The starting design was a 64-residue helical minibinder, directed at an HTH TetR-type domain-containing protein.

Target sequence: MLDACAELVDEVGYEGLTTTLLAERAEVAIGSVYQFFPDKRAIVQALTLRTMEAYLQRLDERFASADLTHWWDGVDAAIDEYISMHRTVPGFRTLHFGDVVDLHLLDEQRDNNGVIADQLARVLAERFGLSDVPDLRYHLEIAVEAADALIKLAFRRKPEGDERVLAEAKALIREYLHRQVDARTGAAQQ

Starting binder sequence: EIKLDPEKIDFKNLSFLQAFVVFEYFKKRGKADEVMKKLTPEQQRFVSYAERYAPKGFVALFLQ

The predicted pose of the binder on its target:
């Protein structure tokens, strides 16, 4: 059912999605759809929850990698995985984490970015020793919101992502976070 | 129909979604606090998020 929803939303958009089309594509009776989900909004919420879990799992795998030698490698990995979700996960560029299809999901969008910022802050503190950076969690939340907006812009401009916009997004986020981290150690870092 | 034993579950190896489904199973059986203590902080954050966000029928899809 959820796989069928992901495929359909890329084909017809959120507005074109219906529970009848979903039941047909998933090869289930319409009553089976309504048994679990009262409307298409609930189905999209379920799909976006699965999508959030997949993203967080990708982050955990990248953060556990020995290849990360500097804290901005972790930030770059988070950005790269988010870009990869747009390119490789059915339905993702249309729905993201549910924030682009329904104003009632705006608070849930902010919870999504908060969850990502929490995970990033933990990794940077525990693995890269940044637990003493003032307001690290706050700065990461700002960075996540900014990266999200710019990456969405890149994929609105081109289905594969506008590479110039993506490069600018990475540069801007790296420069912003560098300033916050260097302020912690600015007298000694250089 | 499905019976889970909290002493036999390797909680630390559950995916975030598995952790949410397992937590909801035991919450219905009055064991929410016991299971929450066995989850990692990351799993706990996801479970808290999913409890606010997940639609009504979500957990039922995975419990058989």
């Amino acid at each position: 059912m959820l796989d069928a929803c992901a495929e359909l939303v890329d084909e017809v958009g959120y507005e074109g999605l219906t529970t009848t089309l979903l039941a047909e594509r998933a090869e289930v009776a319409i009553g089976s759809v309504y048994q679990f989900f009262p409307d298409k909004r609930a189905i999209v919420q379920a799909l976006t929850l699965r999508t959030m879990e997949a993203y967080l799992q990708r982050l955990d795998e990248r953060f556990a990698s020995a290849d990360l030698t500097h804290w901005w490698d972790g930030v770059d990995a988070a950005i790269d995985e988010y870009i990869s979700m747009h390119r490789t996960v059915p339905g993702f560029r249309t729905l993201h984490f549910g924030d682009v299809v329904d104003l009632h999901l705006l608070d849930e969008q902010r919870d999504n970015n908060g969850v990502i910022a929490d995970q990033l802050a933990r990794v940077l503190a525990e693995r890269f020793g940044l637990s003493d950076v003032p307001d690290l969690r706050y700065h990461l939340e700002i960075a996540v919101e900014a990266a999200d907006a710019l990456i969405k812009l890149a994929f609105r401009r081109k289905p594969e992502g506008d590479e110039r916009v993506l490069a600018e997004a990475k540069a801007l986020i790296r420069e912003y976070l560098h300033r916050q981290v260097d302020a912690r150690t600015g007298a000694a870092q250089q | 129909e499905i019976k889970l034993d909290p002493e036999k579950i390797d909680f630390k190896n559950l995916s975030f979604l598995q952790a949410f489904v397992v937590f909801e199973y035991f919450k219905k059986r009055g064991k929410a606090d016991e299971v929450m203590k066995k989850l990692t902080p990351e799993q706990q954050r996801f479970v808290s998020y999913a409890e606010r966000y997940a639609p009504k029928g979500f957990v039922a899809l995975f419990l058989q």

All structures and binding outcomes described here were computed, and none was measured.

The binder's helix 3 lay across the target, with F46, Y49 and A50 gathered around target L49, and E42 and R52 forming salt bridges to target R122 and D111. From helix 1, binder F16 and L17 met target E53. Binder P55, in the loop after helix 3, and the following helix 4 covered a mostly nonpolar patch around target F36, F37 and A46. All substitutions were made in the binder, each time on the current lead, the best design up to that point.

The first mutant was F58Y, in helix 4, where the phenylalanine had rested against target A46 and L49. The predicted binding call was no change. The mutant could not be placed on the target with confidence, however, so the role of the added hydroxyl stayed unknown. F58 was retained.

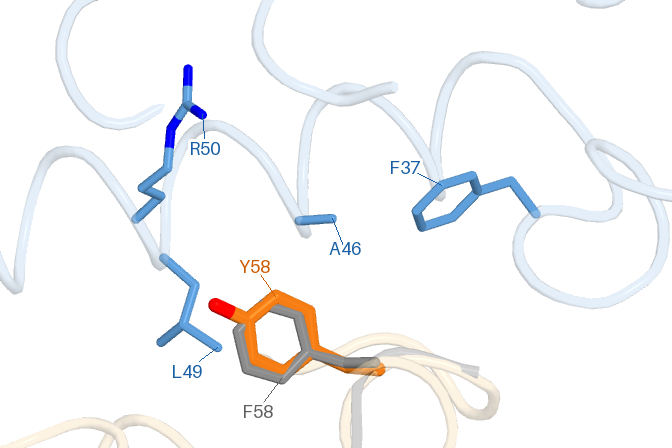
F58Y near target F37, A46, L49 and R50, with the old side chain in gray, the new one in orange and target residues in blue. These views use one predicted model apiece and draw its polar contacts as dashes; the description keeps to bonds found in a majority of the models.

P55A replaced the loop proline nestled among target F37, A42, Q45 and A46. For this binder, it was predicted to hinder binding. No reliable pose emerged. Alanine offers less nonpolar surface and leaves the backbone freer, and either might have loosened this corner.

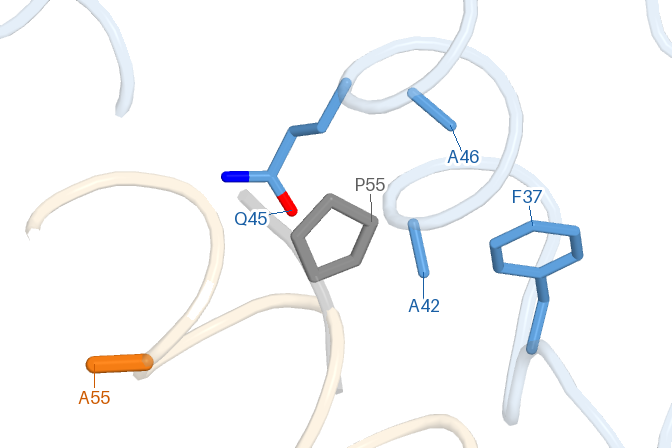
P55A laid onto the earlier design's pose, beside target F37, A42, Q45 and A46.

L61Y changed a helix 4 leucine that touched target F36 and F37. Its computed affinity, set against the starting design, came out far ahead. The tyrosine kept both phenylalanines, reached target M1 and L2, and hydrogen-bonded to the L2 backbone, while binder Q64 settled against target F36. A longer aromatic side chain apparently covered more of the greasy patch and found a partner for its polar tip. This mutant became the current lead.

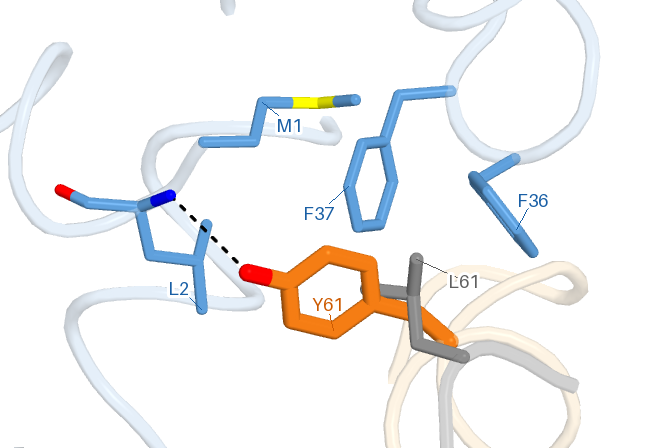
L61Y with target M1, L2, F36 and F37.

F16Y and E42N were tried together. Binder F16 had lain against target E53 and L56, and binder E42 had paired with target R122 while sitting near the like-charged E126. Given this pair, the model expected improved binding. Y16 kept the ring contacts and added a hydrogen bond to target D60. N42 touched target Q119 and exchanged the salt bridge for a hydrogen bond to R122. The new bond to D60, relief of charge repulsion, or both may have helped. Both substitutions were carried forward.

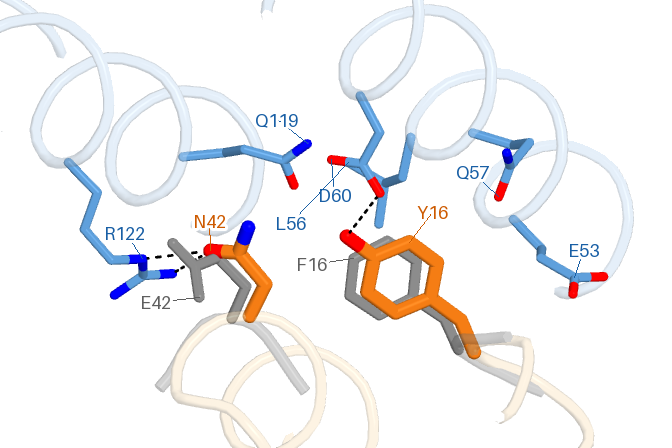
F16Y and E42N with target E53, L56, Q57, D60, Q119 and R122.

A54M enlarged a loop alanine that only grazed target L49. The computed call was much worse. The methionine found no consistent partner on the target, and binder S15 lost its hydrogen bond to target E53. The extra bulk may have disturbed how the binder sat, though the contacts did little to explain so large a drop.

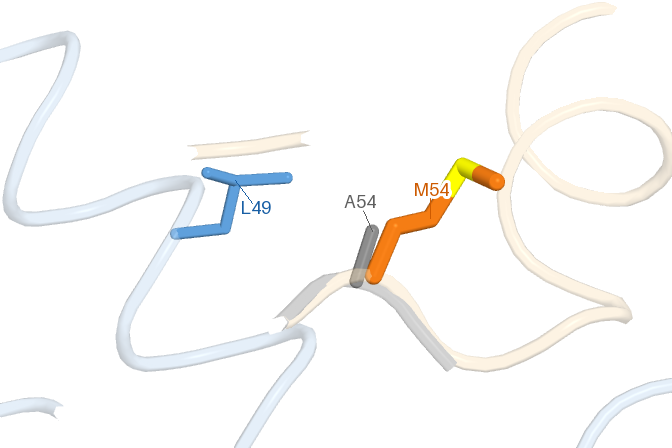
A54M beside target L49.

Y49W, R52K and Y53I came together on helix 3. Binder Y49 had spanned target L49, M52, E108, D111, N112 and V115, and R52 had formed a salt bridge with target D111. In the current lead, binder Y53 lay along target H104, D107, E108 and D111. The predicted call for the trio was a gain.

W49 lay against target T48, L49, M52 and V115 and hydrogen-bonded to N112, I53 met target L49 and R110, and K52 merely brushed target Q109. Binder R45 took over the bridge to D111, and binder F20 and A54 closed onto target L49 as F46 left it. Better burial of that leucine was a plausible cause, but no single substitution could be credited. All three entered the current lead.

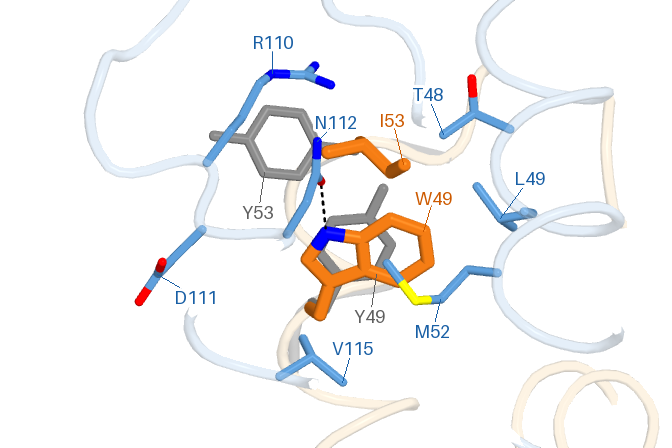
Y49W and Y53I with target T48, L49, M52, R110, D111, N112 and V115.

A50K put a lysine where a helix 3 alanine had sat against target L49. The model predicted that it would severely hinder binding, and gave no trustworthy pose. A long, charged side chain probably had neither room nor a partner in this close nonpolar contact.

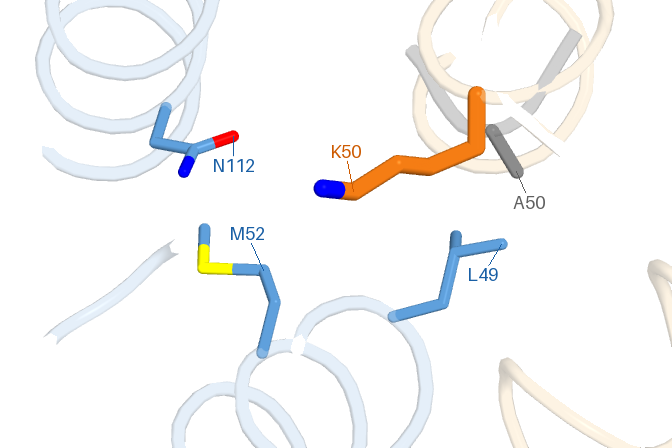
A50K near target L49, M52 and N112.

Y16Q and L17F altered helix 1. Binder Y16 had touched target E53, L56 and D60, L17 had touched target L49, R50 and E53, and both had backbone hydrogen bonds to E53. The modelled affinity came out far behind the current lead. The binder's position was uncertain, so either the loss of the ring at 16 or crowding at 17 could have been responsible.

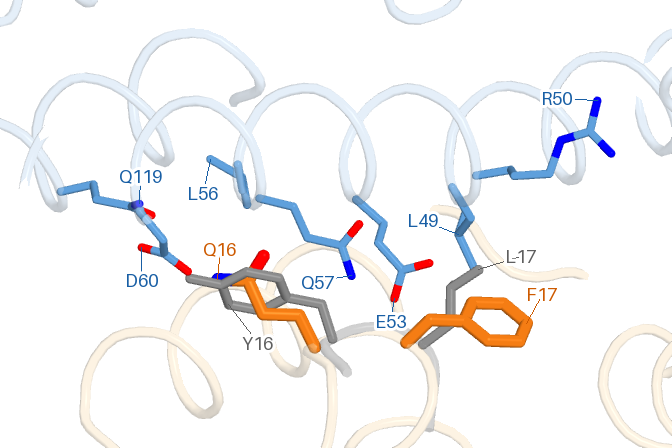
Y16Q and L17F laid onto the earlier design's pose, with target L49, R50, E53, L56, Q57, D60 and Q119.

S15T was combined with W49F. The loop serine had hydrogen-bonded to target E53, and the tryptophan had bridged target T48, L49, M52, N112 and V115. The model expected diminished binding. T15 kept its bond, but F49 lost T48 and could not hydrogen-bond to N112. Binder F20 and A54 also left target L49, and the bridge from binder R45 to target D111 broke. The smaller ring was the likelier cause, although it was not tested alone.

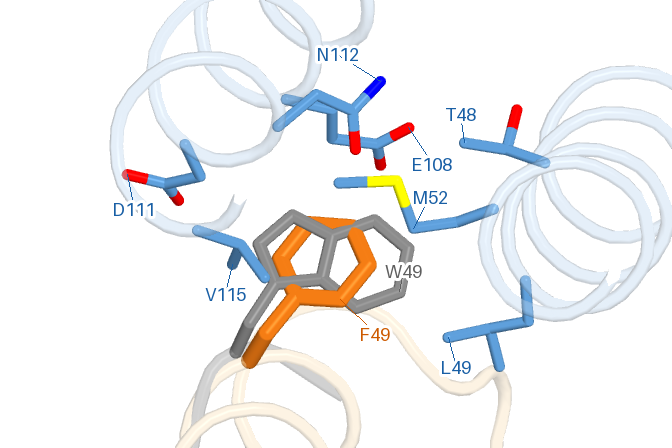
W49F with target T48, L49, M52, E108, D111, N112 and V115.

The next mutant carried R45Y, W49Y and I53Y. Binder R45 had formed salt bridges with target D111 and D118, W49 had occupied the site between target M52 and N112, and I53 had touched target L49 and R110. The predicted call was much worse. Y45 only leaned on D118, while Y49 and Y53 hydrogen-bonded to target E108 and D111 respectively, and binder F20 and A54 lost target L49. The new polar bonds apparently did not make up for the salt bridges and the nonpolar contacts given away.

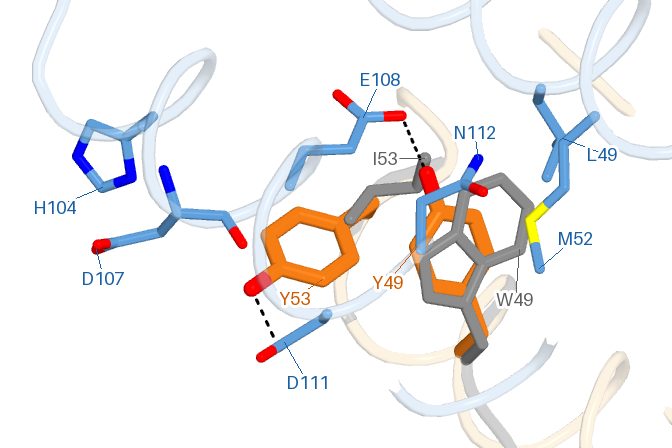
W49Y and I53Y with target L49, M52, H104, D107, E108, D111 and N112.

N42S and W49Q replaced the asparagine that met target Q119 and R122 and the tryptophan that covered target T48, L49 and M52. The computed binding call was a loss. S42 hydrogen-bonded to both Q119 and R122, and Q49 to target N112 and the E108 backbone, but Q49 no longer reached T48, L49 or M52. This suggested that hydrogen bonds at position 49 could not stand in for a broad nonpolar face.

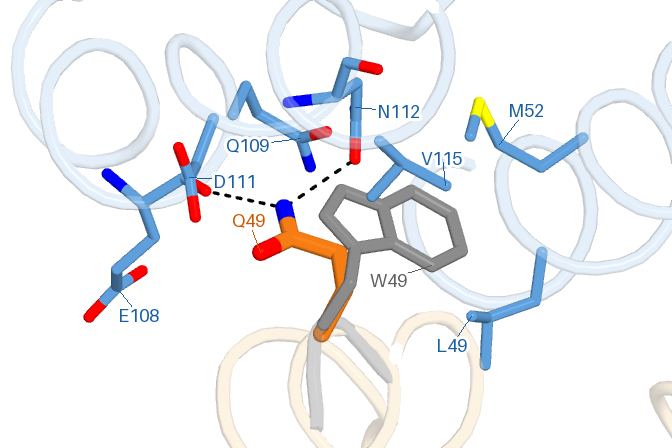
W49Q with target L49, M52, E108, Q109, D111, N112 and V115.

P55I put a branched side chain in place of the proline seated among target F37, A42, Q45 and A46. It was predicted to hinder binding strongly. The isoleucine left that niche and touched only target P38, and binder A50 and A54 came away from target L49. Since alanine had also fared poorly, proline's compact ring and fixed backbone seemed to matter more than hydrophobicity alone.

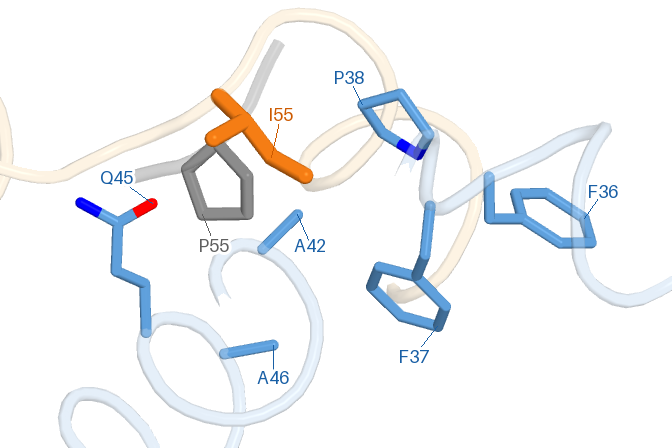
P55I with target F36, F37, P38, A42, Q45 and A46.

P41Y, F46I and W49H were all on helix 3. Binder P41 had touched target R122, F46 had lain against target M52, E53 and L56, and W49 had reached from target T48 to V115. The computed affinity came out far behind the current lead. Y41 still met R122 and H49 still hydrogen-bonded to target N112, but neither I46 nor H49 reached M52, and H49 also lost T48 and L49. Binder S15 and Y16 lost their bonds to target E53. Shrinking two neighboring aromatics probably hollowed out the center of the interface.

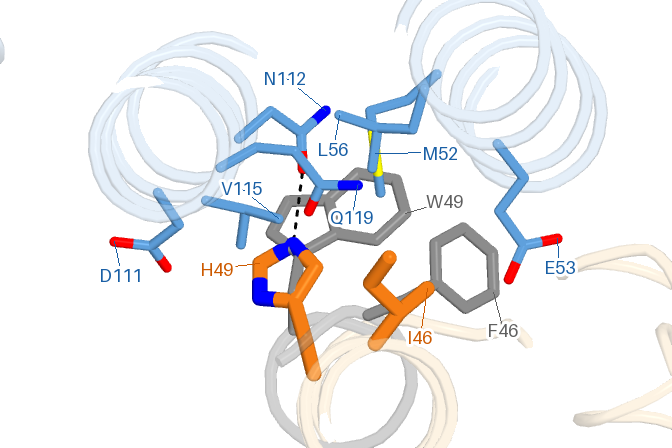
W49H and F46I with target M52, E53, L56, D111, N112, V115 and Q119.

I53A shortened the side chain that had touched target L49 and R110. Given this substitution, the model expected weaker binding. The alanine made only glancing contact with target Q45 and L49, binder A50 slipped off L49, and binder R45 lost its bridge to target D111. Some bulk at position 53 appeared to steady its neighbors.

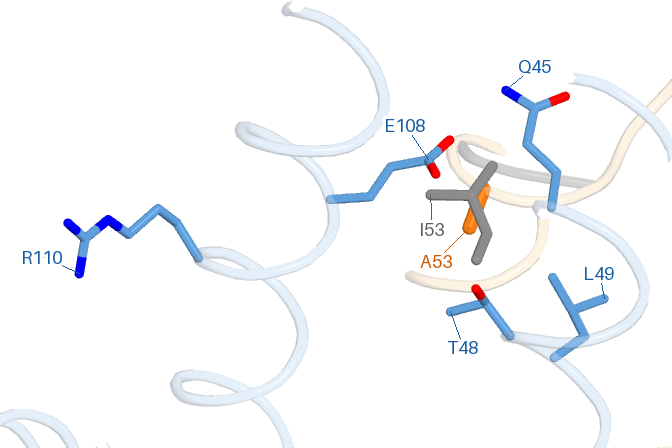
I53A with target Q45, T48, L49, E108 and R110.

I53Y, on its own, enlarged that same isoleucine beside target L49 and R110. The computed call was no difference. The tyrosine kept L49, added target Q45, T48 and L105, and hydrogen-bonded to target D102. These gains may have been offset elsewhere, since binder W49 lost its bond to target N112 and A50 lost L49. The result also suggested that I53Y alone had not caused the drop seen alongside R45Y and W49Y. The current lead kept I53.

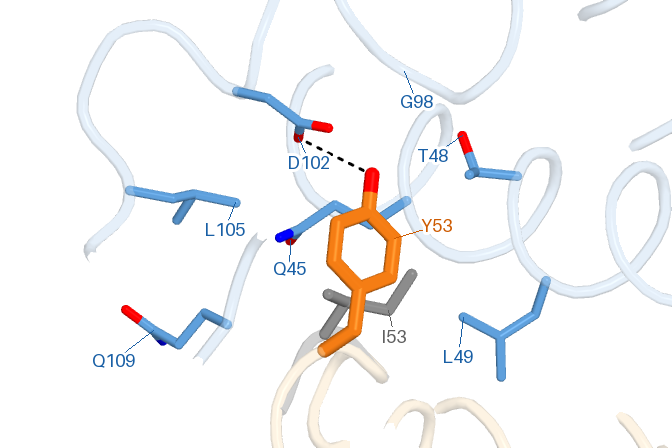
I53Y with target Q45, T48, L49, G98, D102, L105 and Q109.

L17M and F46M introduced methionines where binder L17 had met target L49, R50 and E53, and binder F46 had met target M52, E53 and L56. The predicted call was a large loss. M17 gave up L49, M46 kept only L56, and binder S15 and Y16 lost their bonds to E53. The flexible chains probably filled these spaces less well, though their separate effects were unresolved.

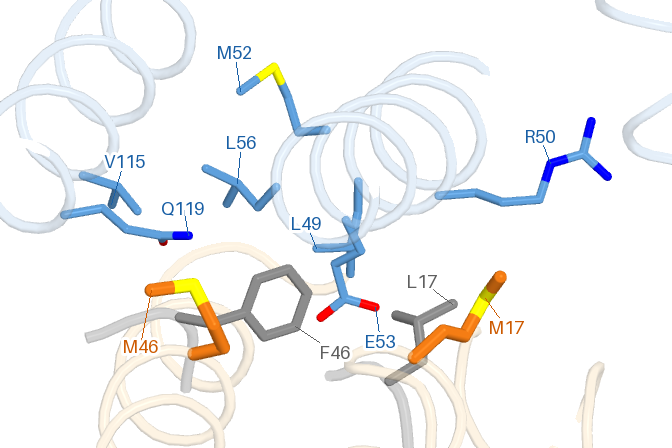
F46M and L17M with target L49, R50, M52, E53, L56, V115 and Q119.

F46M was also paired with W49F, changing both aromatics that had flanked target M52. The pair was predicted to hinder binding badly. M46 touched only M52, F49 lacked the T48 contact and the N112 hydrogen bond on the target, and binder F20 and A50 lost target L49. The drop exceeded that of S15T with W49F, which hinted that the ring at position 46 mattered in its own right.

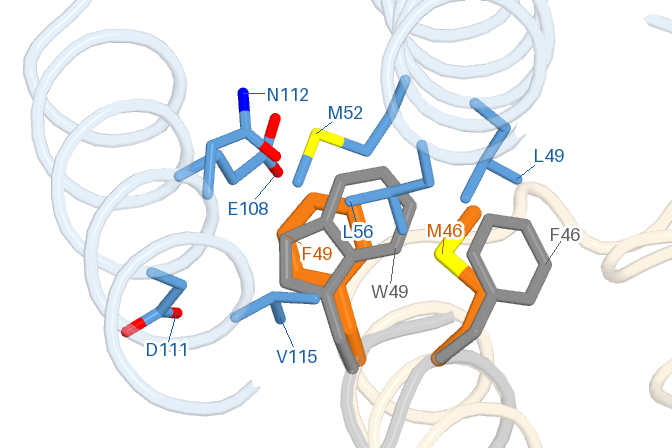
W49F and F46M with target L49, M52, L56, E108, D111, N112 and V115.

F46G, P55A and G57L changed the phenylalanine against target M52, E53 and L56, the proline beside target F37 and A46, and a helix 4 glycine that skimmed target F36 and F37. The modelled affinity came out far behind the current lead, with no dependable pose. Removing a central ring, weakening helix 3 with glycine and giving up the proline could each have contributed, and the effect of G57L could not be separated.

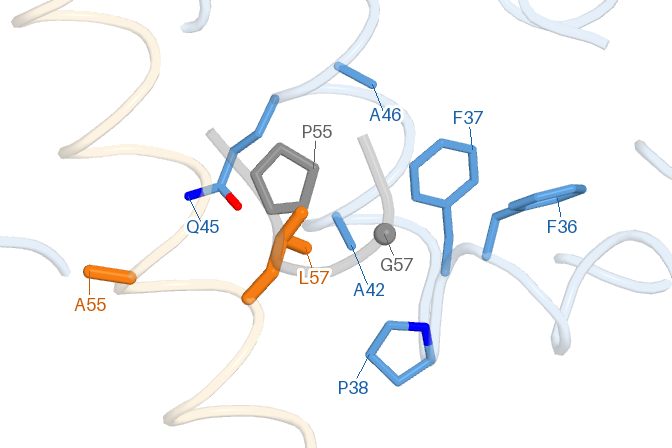
P55A and G57L laid onto the earlier design's pose, with target F36, F37, P38, A42, Q45 and A46.

The best design overall therefore carried F16Y, E42N, Y49W, R52K, Y53I and L61Y. It was predicted to bind far better than the start, and its interface was modelled with confidence.

Final binder sequence: EIKLDPEKIDFKNLSYLQAFVVFEYFKKRGKADEVMKKLTPNQQRFVSWAEKIAPKGFVAYFLQ

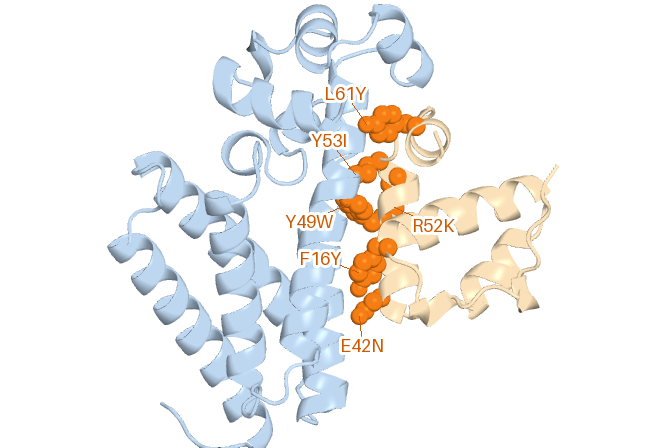
The final complex, with the target in pale blue, the binder in pale orange and the side chains that differ from the start as orange spheres.

Taken together, the predictions favored close nonpolar coverage of target L49 and M52. On the binder, that meant tryptophan at 49, phenylalanine at 46, leucine at 17, small residues at 50 and 54, and a sizeable one at 53, where isoleucine and tyrosine did about equally well. The patch around target F36 and F37 favored proline at binder position 55 and tyrosine at 61, the clearest gain from a single substitution.

Around this core, the preferred design placed binder Y16 at target D60, a neutral N42 at target R122, and R45 between target D111 and D118, with the S15 to L17 stretch hydrogen-bonded to target E53. These preferences, like those at 17, 46 and 49, rested on combined substitutions and were less certain individually. The predictions argued against long side chains at 50 or 54, alanine at 53, replacing P55, and trading the large rings at 46 and 49 for smaller or more polar groups, even when hydrogen bonds were gained.